A Minibinder Against a CoxG Family Protein, Mutant by Mutant

The target is a CoxG family protein from Bacillales, and its sequence, which may be one domain of the protein, is: MQLKGENRCHTSADTLYHALLDPQKLALALPGCKRLDVPEPNVYTGQVELGVGPVKGVYDVTVKVVEQQPPTYLKLAAEGNGLTGQVAFTMELTLAENEGVTQANWMVDAKVSGLVASVGSRVLGKVARFIADQFFSKILSAQPQAGSSDAVQAVSNDR

The 90-residue minibinder that served as the first current lead is: GKEEVKREIQIILELARYVFNNADLSKETKRILRSILKRILIRVLKKHGIDVNSPKVQFLLGLFENEEGEQMLEVFVDDDDDFIDDVVNQ

Predicted complex (target, then binder):
Amino acid sequence: MQLKGENRCHTSADTLYHALLDPQKLALALPGCKRLDVPEPNVYTGQVELGVGPVKGVYDVTVKVVEQQPPTYLKLAAEGNGLTGQVAFTMELTLAENEGVTQANWMVDAKVSGLVASVGSRVLGKVARFIADQFFSKILSAQPQAGSSDAVQAVSNDR
Amino acid sequence: GKEEVKREIQIILELARYVFNNADLSKETKRILRSILKRILIRVLKKHGIDVNSPKVQFLLGLFENEEGEQMLEVFVDDDDDFIDDVVNQ
Repeated sequence: MQLKGENRCHTSADTLYHALLDPQKLALALPGCKRLDVPEPNVYTGQVELGVGPVKGVYDVTVKVVEQQPPTYLKLAAEGNGLTGQVAFTMELTLAENEGVTQANWMVDAKVSGLVASVGSRVLGKVARFIADQFFSKILSAQPQAGSSDAVQAVSNDR
Repeated sequence: GKEEVKREIQIILELARYVFNNADLSKETKRILRSILKRILIRVLKKHGIDVNSPKVQFLLGLFENEEGEQMLEVFVDDDDDFIDDVVNQ
């Protein structure tokens, strides 16, 4: 199952790229995230509670960064395991900045099983769009020093 | 036919989206209105012989159950009716 999308963020590609790898920002931006740990470099583990109706549940997730070309390209491999099903996917993310706005183009290749698979790829595609929209909306709001999307203020935090 | 039931489902989803996005309504009023819309949707689906126990229909009905479903509803209404086609064509 292959899914595509794009989101726009009012920040630089460099700022967005590093936010995507920051576990504190990721935990705040991922819908339903209950816990996110970094047991070793480029590996994230945690739990998310997501879904509605028959696919709602707690999923144990593992995400590995498998390729990086900062600040424009990131490839992830992920799996999620829950009572209602399993998901395994790769995601390729390309960031293109123009005039202080970064467009994030994402492509997901996923395999799903269990009850999750029975809702069909169209439902899963819309869930993926929902997750992306919430994520990219919240990753910007997790920036230090609210009110400046891509500026570092003189008294800002150490980021 | 199938076009009629698709239109009815789409109208119900648009009304649910309107209720969810209405800042003047209390959470309790929103819950009551969505519960009513959910029951109307079930009646429409059964009237047209659609299996309400199928996973796709149960997902659709789940959008009316809580705040999580309310937030997802925008994605399911805003773009197109291809999901509605899947529900109707089971």

Everything said here about structure or binding was computed by a structure prediction model; none of it was measured in a laboratory.

The first mutant carried Asp80Glu. Following this mutation, predicted binding to the target was reduced, so the current lead stayed as it was. Asp80 sits in the loop before the binder's last helix and had no steady contact with the target. The Glu80 mutant could not be placed with confidence. Glutamate keeps the negative charge and is only slightly longer, so the contacts don't explain the loss.

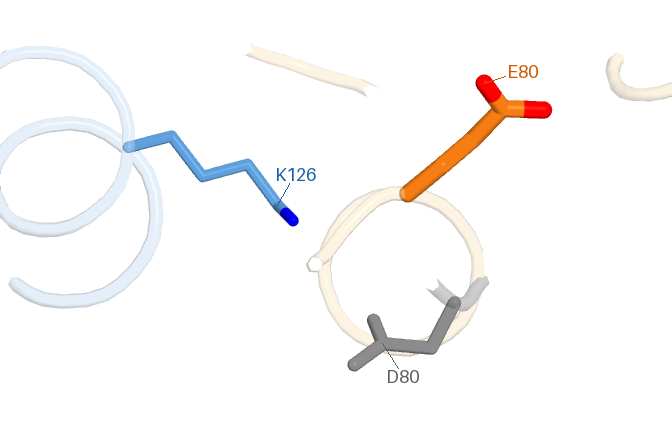
Asp80Glu near target Lys126, with the new side chain (orange) laid onto the earlier design's pose, the old one in gray and the target in blue. Each close-up shows one of several predicted models, with close polar atoms joined by dashes; the discussion ignores those that don't recur across predictions.

Next came Phe76Tyr, in the fourth helix. When it was introduced into the current lead, predicted binding was weakened, and Phe76 was kept. The phenylalanine had rested against target Lys126, whereas the tyrosine mutant gave no reliable placement. Tyrosine keeps the aromatic ring but adds a polar hydroxyl, which may be poorly accommodated here.

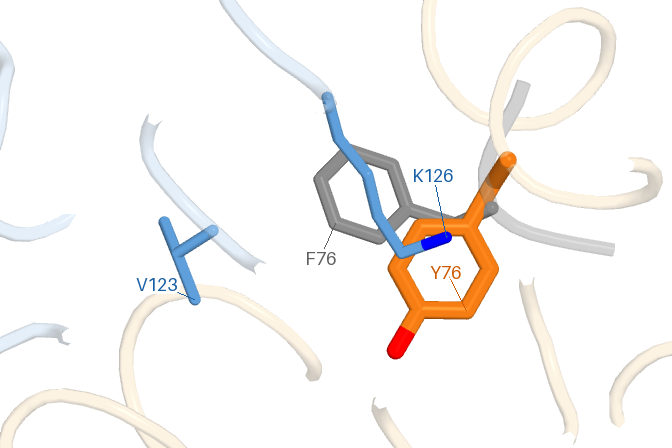
Phe76Tyr, shown with target residues Val123 and Lys126.

The third mutant carried Phe59Val, in the third helix. Its effect on predicted affinity was beneficial, and it became the current lead. Phe59 had lain against target residues Val52, Val55, Val123 and Val127. The smaller Val59 met Pro54, Val119 and Val123 instead, and the backbone of binder Val75 gained a hydrogen bond to target Lys126. A compact greasy side chain probably suits this nonpolar patch better than a large ring.

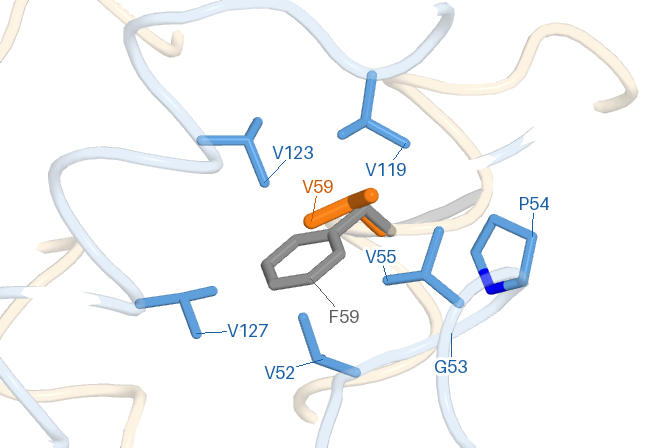
Phe59Val among target residues Val52, Gly53, Pro54, Val55, Val119, Val123 and Val127.

Gln58His altered the residue next door. With the current lead as the point of comparison, the predicted binding outcome was a heavy loss, and the mutation was dropped. Gln58 had been in contact with target Pro54; with histidine, the model settled on no dependable arrangement. Histidine replaces a flexible chain with a stiffer ring, which may fit less well beside the proline.

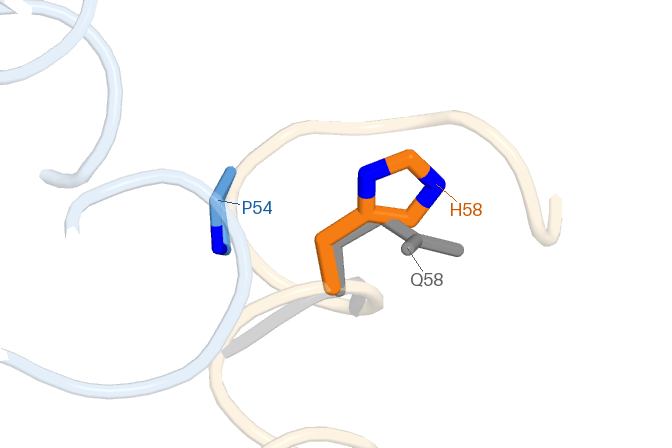
Gln58His beside target Pro54, with the mutant laid onto the earlier design's pose.

Phe83His was made in the fifth helix. Following this mutation, binding was predicted to be reduced, and the current lead was unchanged. Both Phe83 and His83 touched target Val123. Elsewhere, binder Pro55 lost its contact with target Val119, and the backbone hydrogen bond from Val75 to Lys126 disappeared. Histidine's ring is more polar than phenylalanine's, so it is probably a weaker partner for a valine.

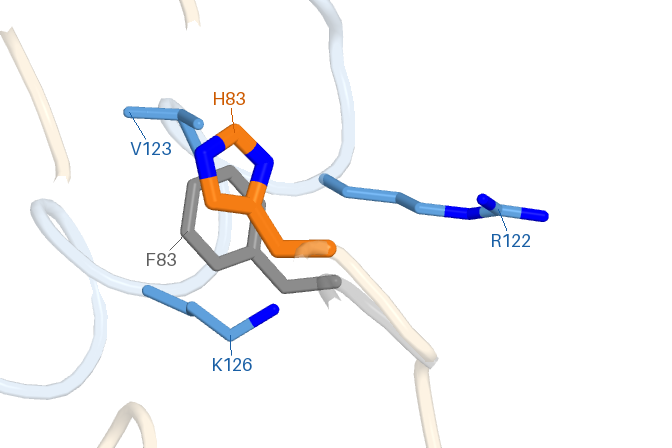
Phe83His, shown with target residues Arg122, Val123 and Lys126.

Asp82Asn, one position earlier, was introduced into the current lead next, and predicted binding was left essentially unchanged. The lead kept its aspartate. Asp82 had both touched target Arg122 and formed a salt bridge with it. Uncharged Asn82 kept the contact but not the salt bridge. That charge pair, at least in this version of the design, seems to have added little to the prediction.

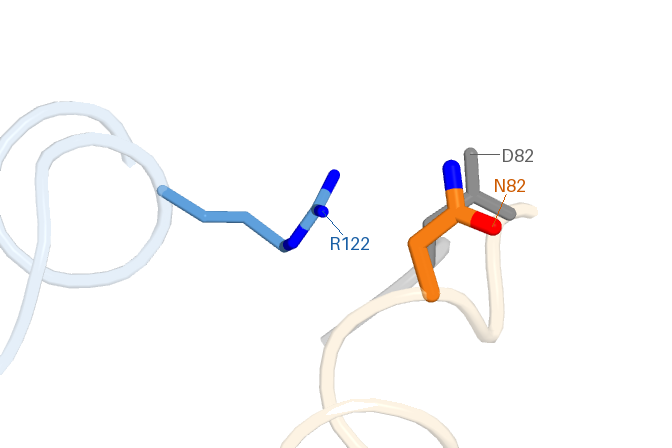
Asp82Asn, shown with target Arg122.

Position 83 came up again with Phe83Met. The effect on predicted affinity was detrimental, and Phe83 stayed in the current lead. The phenylalanine's contact with target Val123 was gone, and Met83 made only a slight contact with Lys126. Binder residues Pro55 and Lys56 also lost their contacts with target Val119. Methionine is nonpolar but has no ring, so greasiness alone was probably not enough here.

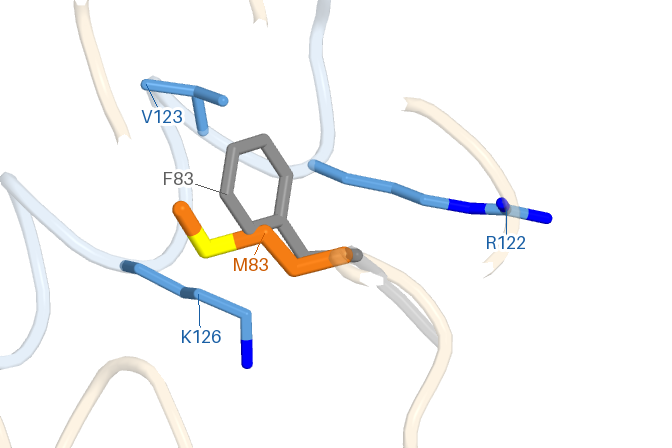
Phe83Met, shown with target residues Arg122, Val123 and Lys126.

Phe76Gln returned to the fourth helix. Compared with the current lead, the predicted binding outcome was a large loss, so the phenylalanine remained. Its contact with target Lys126 had no trustworthy replacement, because the glutamine mutant was not placed with confidence. Glutamine is polar and lacks an aromatic ring, and losing that ring is the likelier problem, given the milder result with tyrosine.

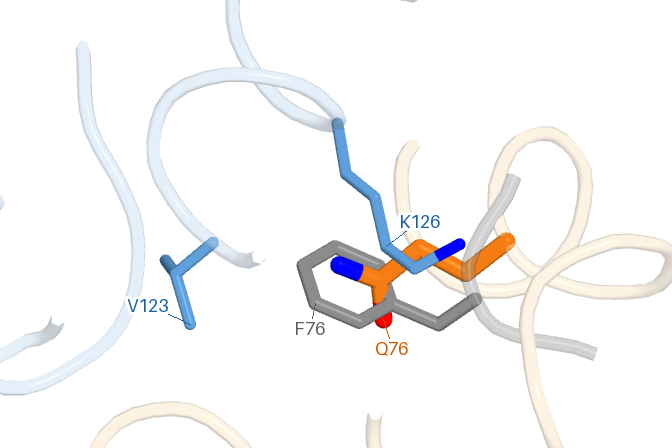
Phe76Gln near target residues Val123 and Lys126, with the mutant laid onto the earlier design's pose.

Phe76Leu tried a nonpolar side chain at the same site. Following this mutation, predicted binding was greatly reduced, and the current lead stood. Again Phe76's contact with target Lys126 gave way to an uncertain placement. Leucine is greasy but not aromatic, which suggests that the flat ring matters here as well as the hydrophobic character.

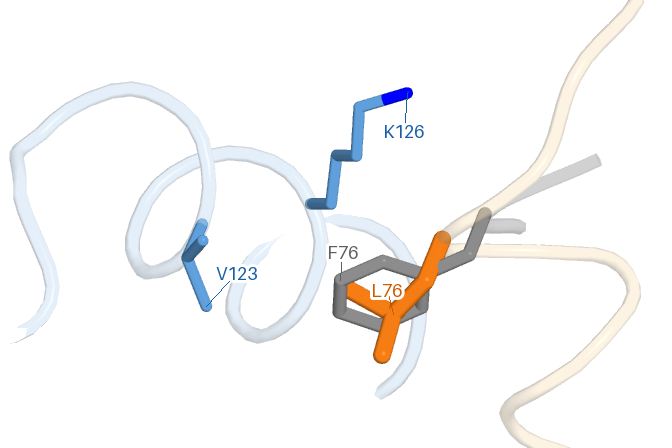
Phe76Leu, shown with target residues Val123 and Lys126.

Gly62Ile placed a bulky side chain in the third helix. When it was introduced into the current lead, predicted binding was severely weakened, and the glycine was retained. Gly62 had only grazed target residues Val52 and Gly53. The isoleucine mutant had no dependable position. Glycine has no side chain beyond a hydrogen, so the likeliest explanation is that there was little room for anything larger.

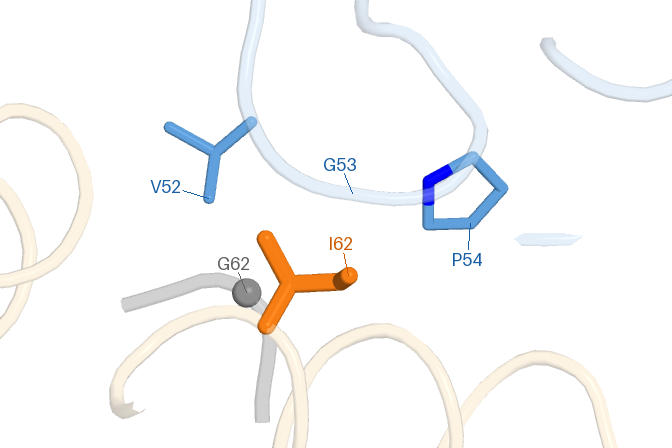
Gly62Ile, shown with target residues Val52, Gly53 and Pro54.

Phe76Ile brought a branched nonpolar side chain to position 76. The effect on predicted affinity was strongly detrimental, leaving Phe76 in the current lead. Phenylalanine's contact with target Lys126 was once more replaced by a pose too uncertain to interpret. Isoleucine, like leucine, offers greasy surface without an aromatic ring, and that missing ring may again account for the loss.

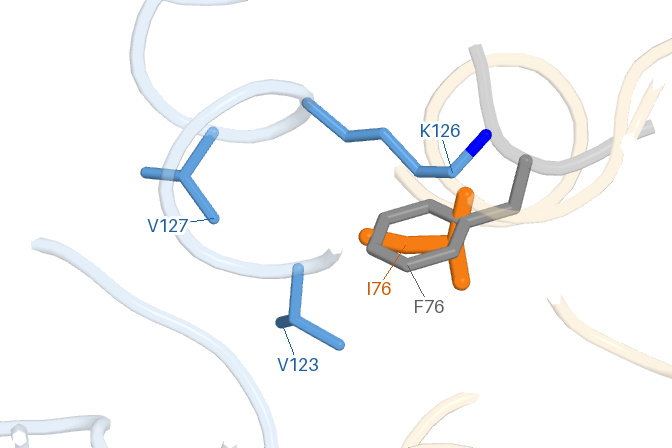
Phe76Ile, shown with target residues Val123, Lys126 and Val127.

The next mutant combined Leu63Asp + Glu68His. Against the current lead, the predicted binding outcome was a large loss, and neither mutation was carried forward. Leu63, in the third helix, had lain against target Val52, while Glu68, in the fourth, had formed a salt bridge with target Lys56. Neither replacement was placed reliably. Putting a charged aspartate beside a valine is an unpromising exchange, but the pair was tested together, so the damage cannot be assigned to either mutation.

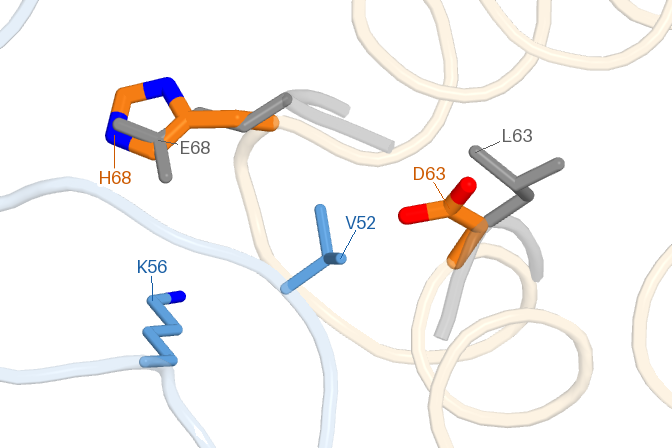
Leu63Asp and Glu68His, shown with target residues Val52 and Lys56.

Lys56Glu reversed a charge on the binder's third helix. Following this mutation, predicted binding to the target was essentially unaltered, and the current lead was kept. Binder Lys56 had touched target Val119; Glu56 made no steady contact, and neighboring Pro55 lost its own contact with Val119. Since so little changed in the prediction, the lysine's charge was probably not doing much at this spot.

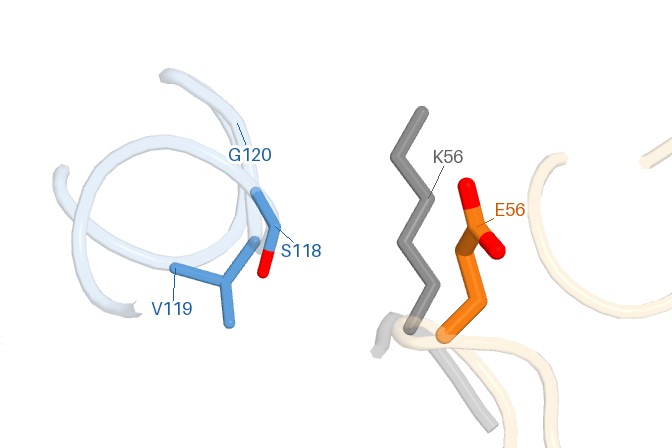
Lys56Glu, shown with target residues Ser118, Val119 and Gly120.

Asp86Gln removed a charge from the fifth helix. When it was introduced into the current lead, predicted binding was weakened, so Asp86 stayed. The aspartate had touched target Arg122 and formed a salt bridge with it, whereas neutral Gln86 made only glancing contact with that arginine. The loss of a negative charge facing a positive one is a reasonable explanation.

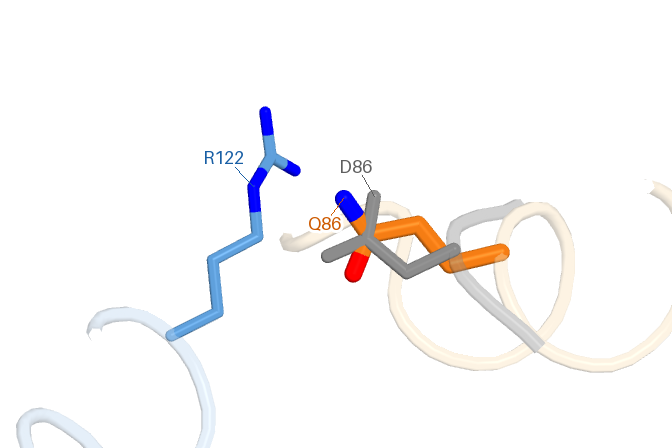
Asp86Gln, shown with target Arg122.

Val75Tyr enlarged a side chain in the fourth helix. The effect on predicted affinity was beneficial, and this mutant became the current lead. Val75 had contacted target residues Lys126, Arg129 and Phe130. Tyr75 kept the backbone hydrogen bond to Lys126 and the contacts with Arg129 and Phe130, while adding both contact and a hydrogen bond with Asp133. Binder Asp86 lost its packing against Arg122. Tyrosine combines a broad ring with a polar hydroxyl, which probably suits this mix of aromatic and charged neighbors.

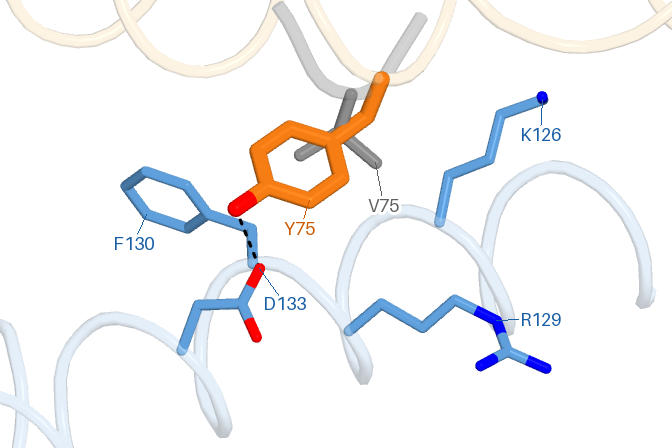
Val75Tyr, shown with target residues Lys126, Arg129, Phe130 and Asp133.

Phe76Glu placed an acid at position 76. With the current lead as the point of comparison, the predicted binding outcome was a large loss, and the mutation was discarded. In this lead, Phe76 touched both target Val123 and Lys126; the glutamate mutant had no confident placement. An acid could in principle pair with the lysine, but that possibility evidently did not make up for the missing aromatic ring in the prediction.

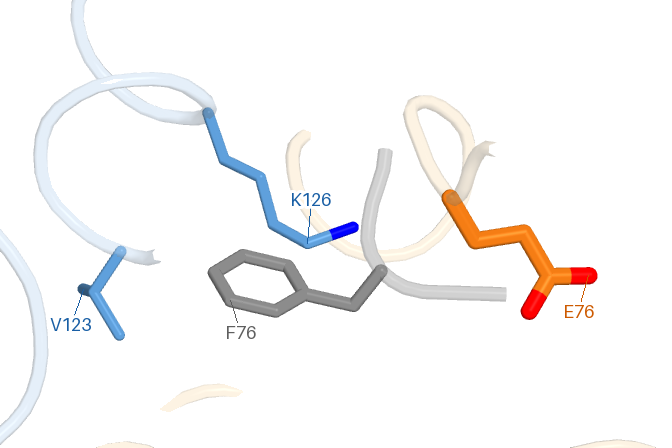
Phe76Glu, shown with target residues Val123 and Lys126.

Lys56Leu + Glu68Met changed the third and fourth helices together. Following these mutations, predicted binding was enhanced, and the double mutant became the current lead. Binder Lys56 had lightly touched target Ser118 and Val119; Leu56 lightly touched Val119 and Val123. Glu68 gave up its salt bridge with target Lys56, and Met68 lay against Leu50 and Phe130 instead. Binder Met72 gained contacts with Gly51 and Val127, and Asp82 gained a salt bridge with Lys126. Added nonpolar contact probably helped, but the two mutations cannot be credited separately.

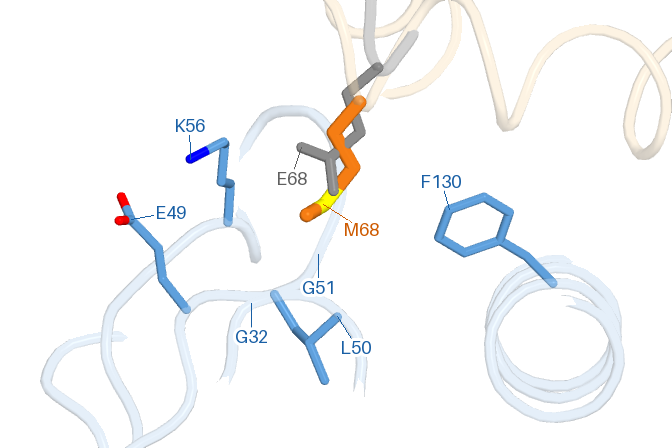
Glu68Met, shown with target residues Gly32, Glu49, Leu50, Gly51, Lys56 and Phe130.

The last mutant carried Asp78Glu, in the loop after the fourth helix. When it was introduced into the current lead, predicted binding was left essentially unchanged, and the aspartate was kept. Neither Asp78 nor Glu78 made steady contact with the target. The two side chains share a charge and differ little in size, which fits the flat result.

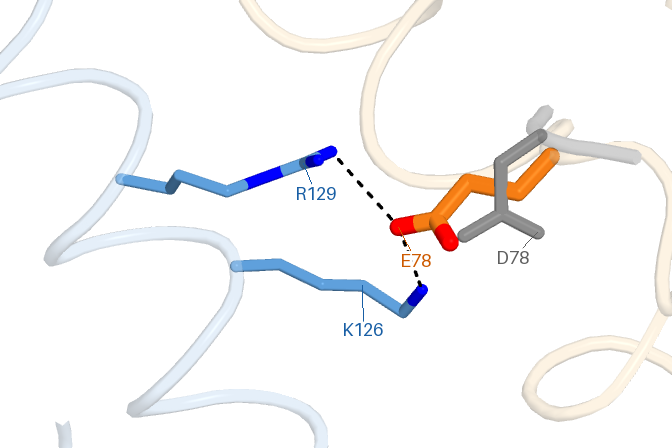
Asp78Glu, shown with target residues Lys126 and Arg129.

The overall best was therefore the Lys56Leu + Glu68Met mutant, which also carried Phe59Val and Val75Tyr. It was predicted to bind far better than the starting design, and its sequence is: GKEEVKREIQIILELARYVFNNADLSKETKRILRSILKRILIRVLKKHGIDVNSPLVQVLLGLFENEMGEQMLEYFVDDDDDFIDDVVNQ

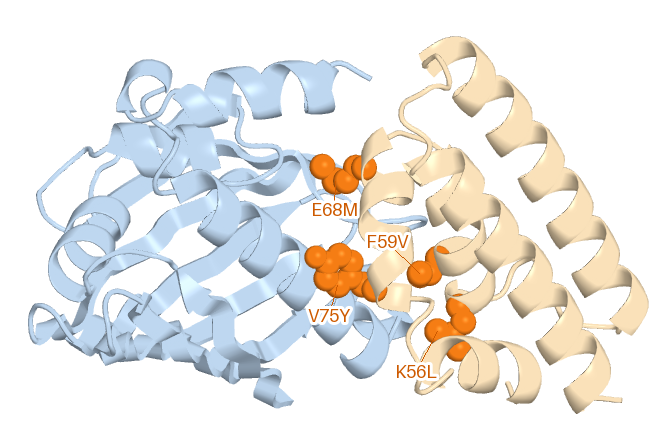
The whole final complex, with the target in pale blue, the binder in pale orange and the side chains that differ from the start as orange spheres.

What does this target want from a binder? The predictions favor a largely nonpolar face with a few well-placed polar groups. Position 76, against target Val123 and Lys126, calls for phenylalanine: tyrosine cost something, and glutamine, leucine, isoleucine and glutamate cost far more. Position 83, against Val123, also favors phenylalanine over histidine or methionine. Position 59 wants something smaller, with valine preferred to phenylalanine among the target's valines and Pro54. At position 75, tyrosine is favored for its reach to Phe130 and Asp133.

Around these, glutamine is preferred to histidine at position 58, beside Pro54, and glycine should not give way to isoleucine at position 62. An acid at position 86 suits target Arg122. The acid at position 82 is less clear-cut, since asparagine did about as well in an earlier lead, before the salt bridge with Lys126 appeared. Leucine at 56 and methionine at 68 are favored as a pair, with their shares unknown, though glutamate at 56 alone made little difference. Leu63 probably belongs against Val52, but its only replacement was tested alongside another mutation. In the loop, lengthening Asp78 did nothing noticeable, while the same change at Asp80 was unfavorable for reasons the contacts don't show. The main things to avoid are removing the aromatic rings at 76 and 83, adding bulk at 62, and neutralizing the acid at 86.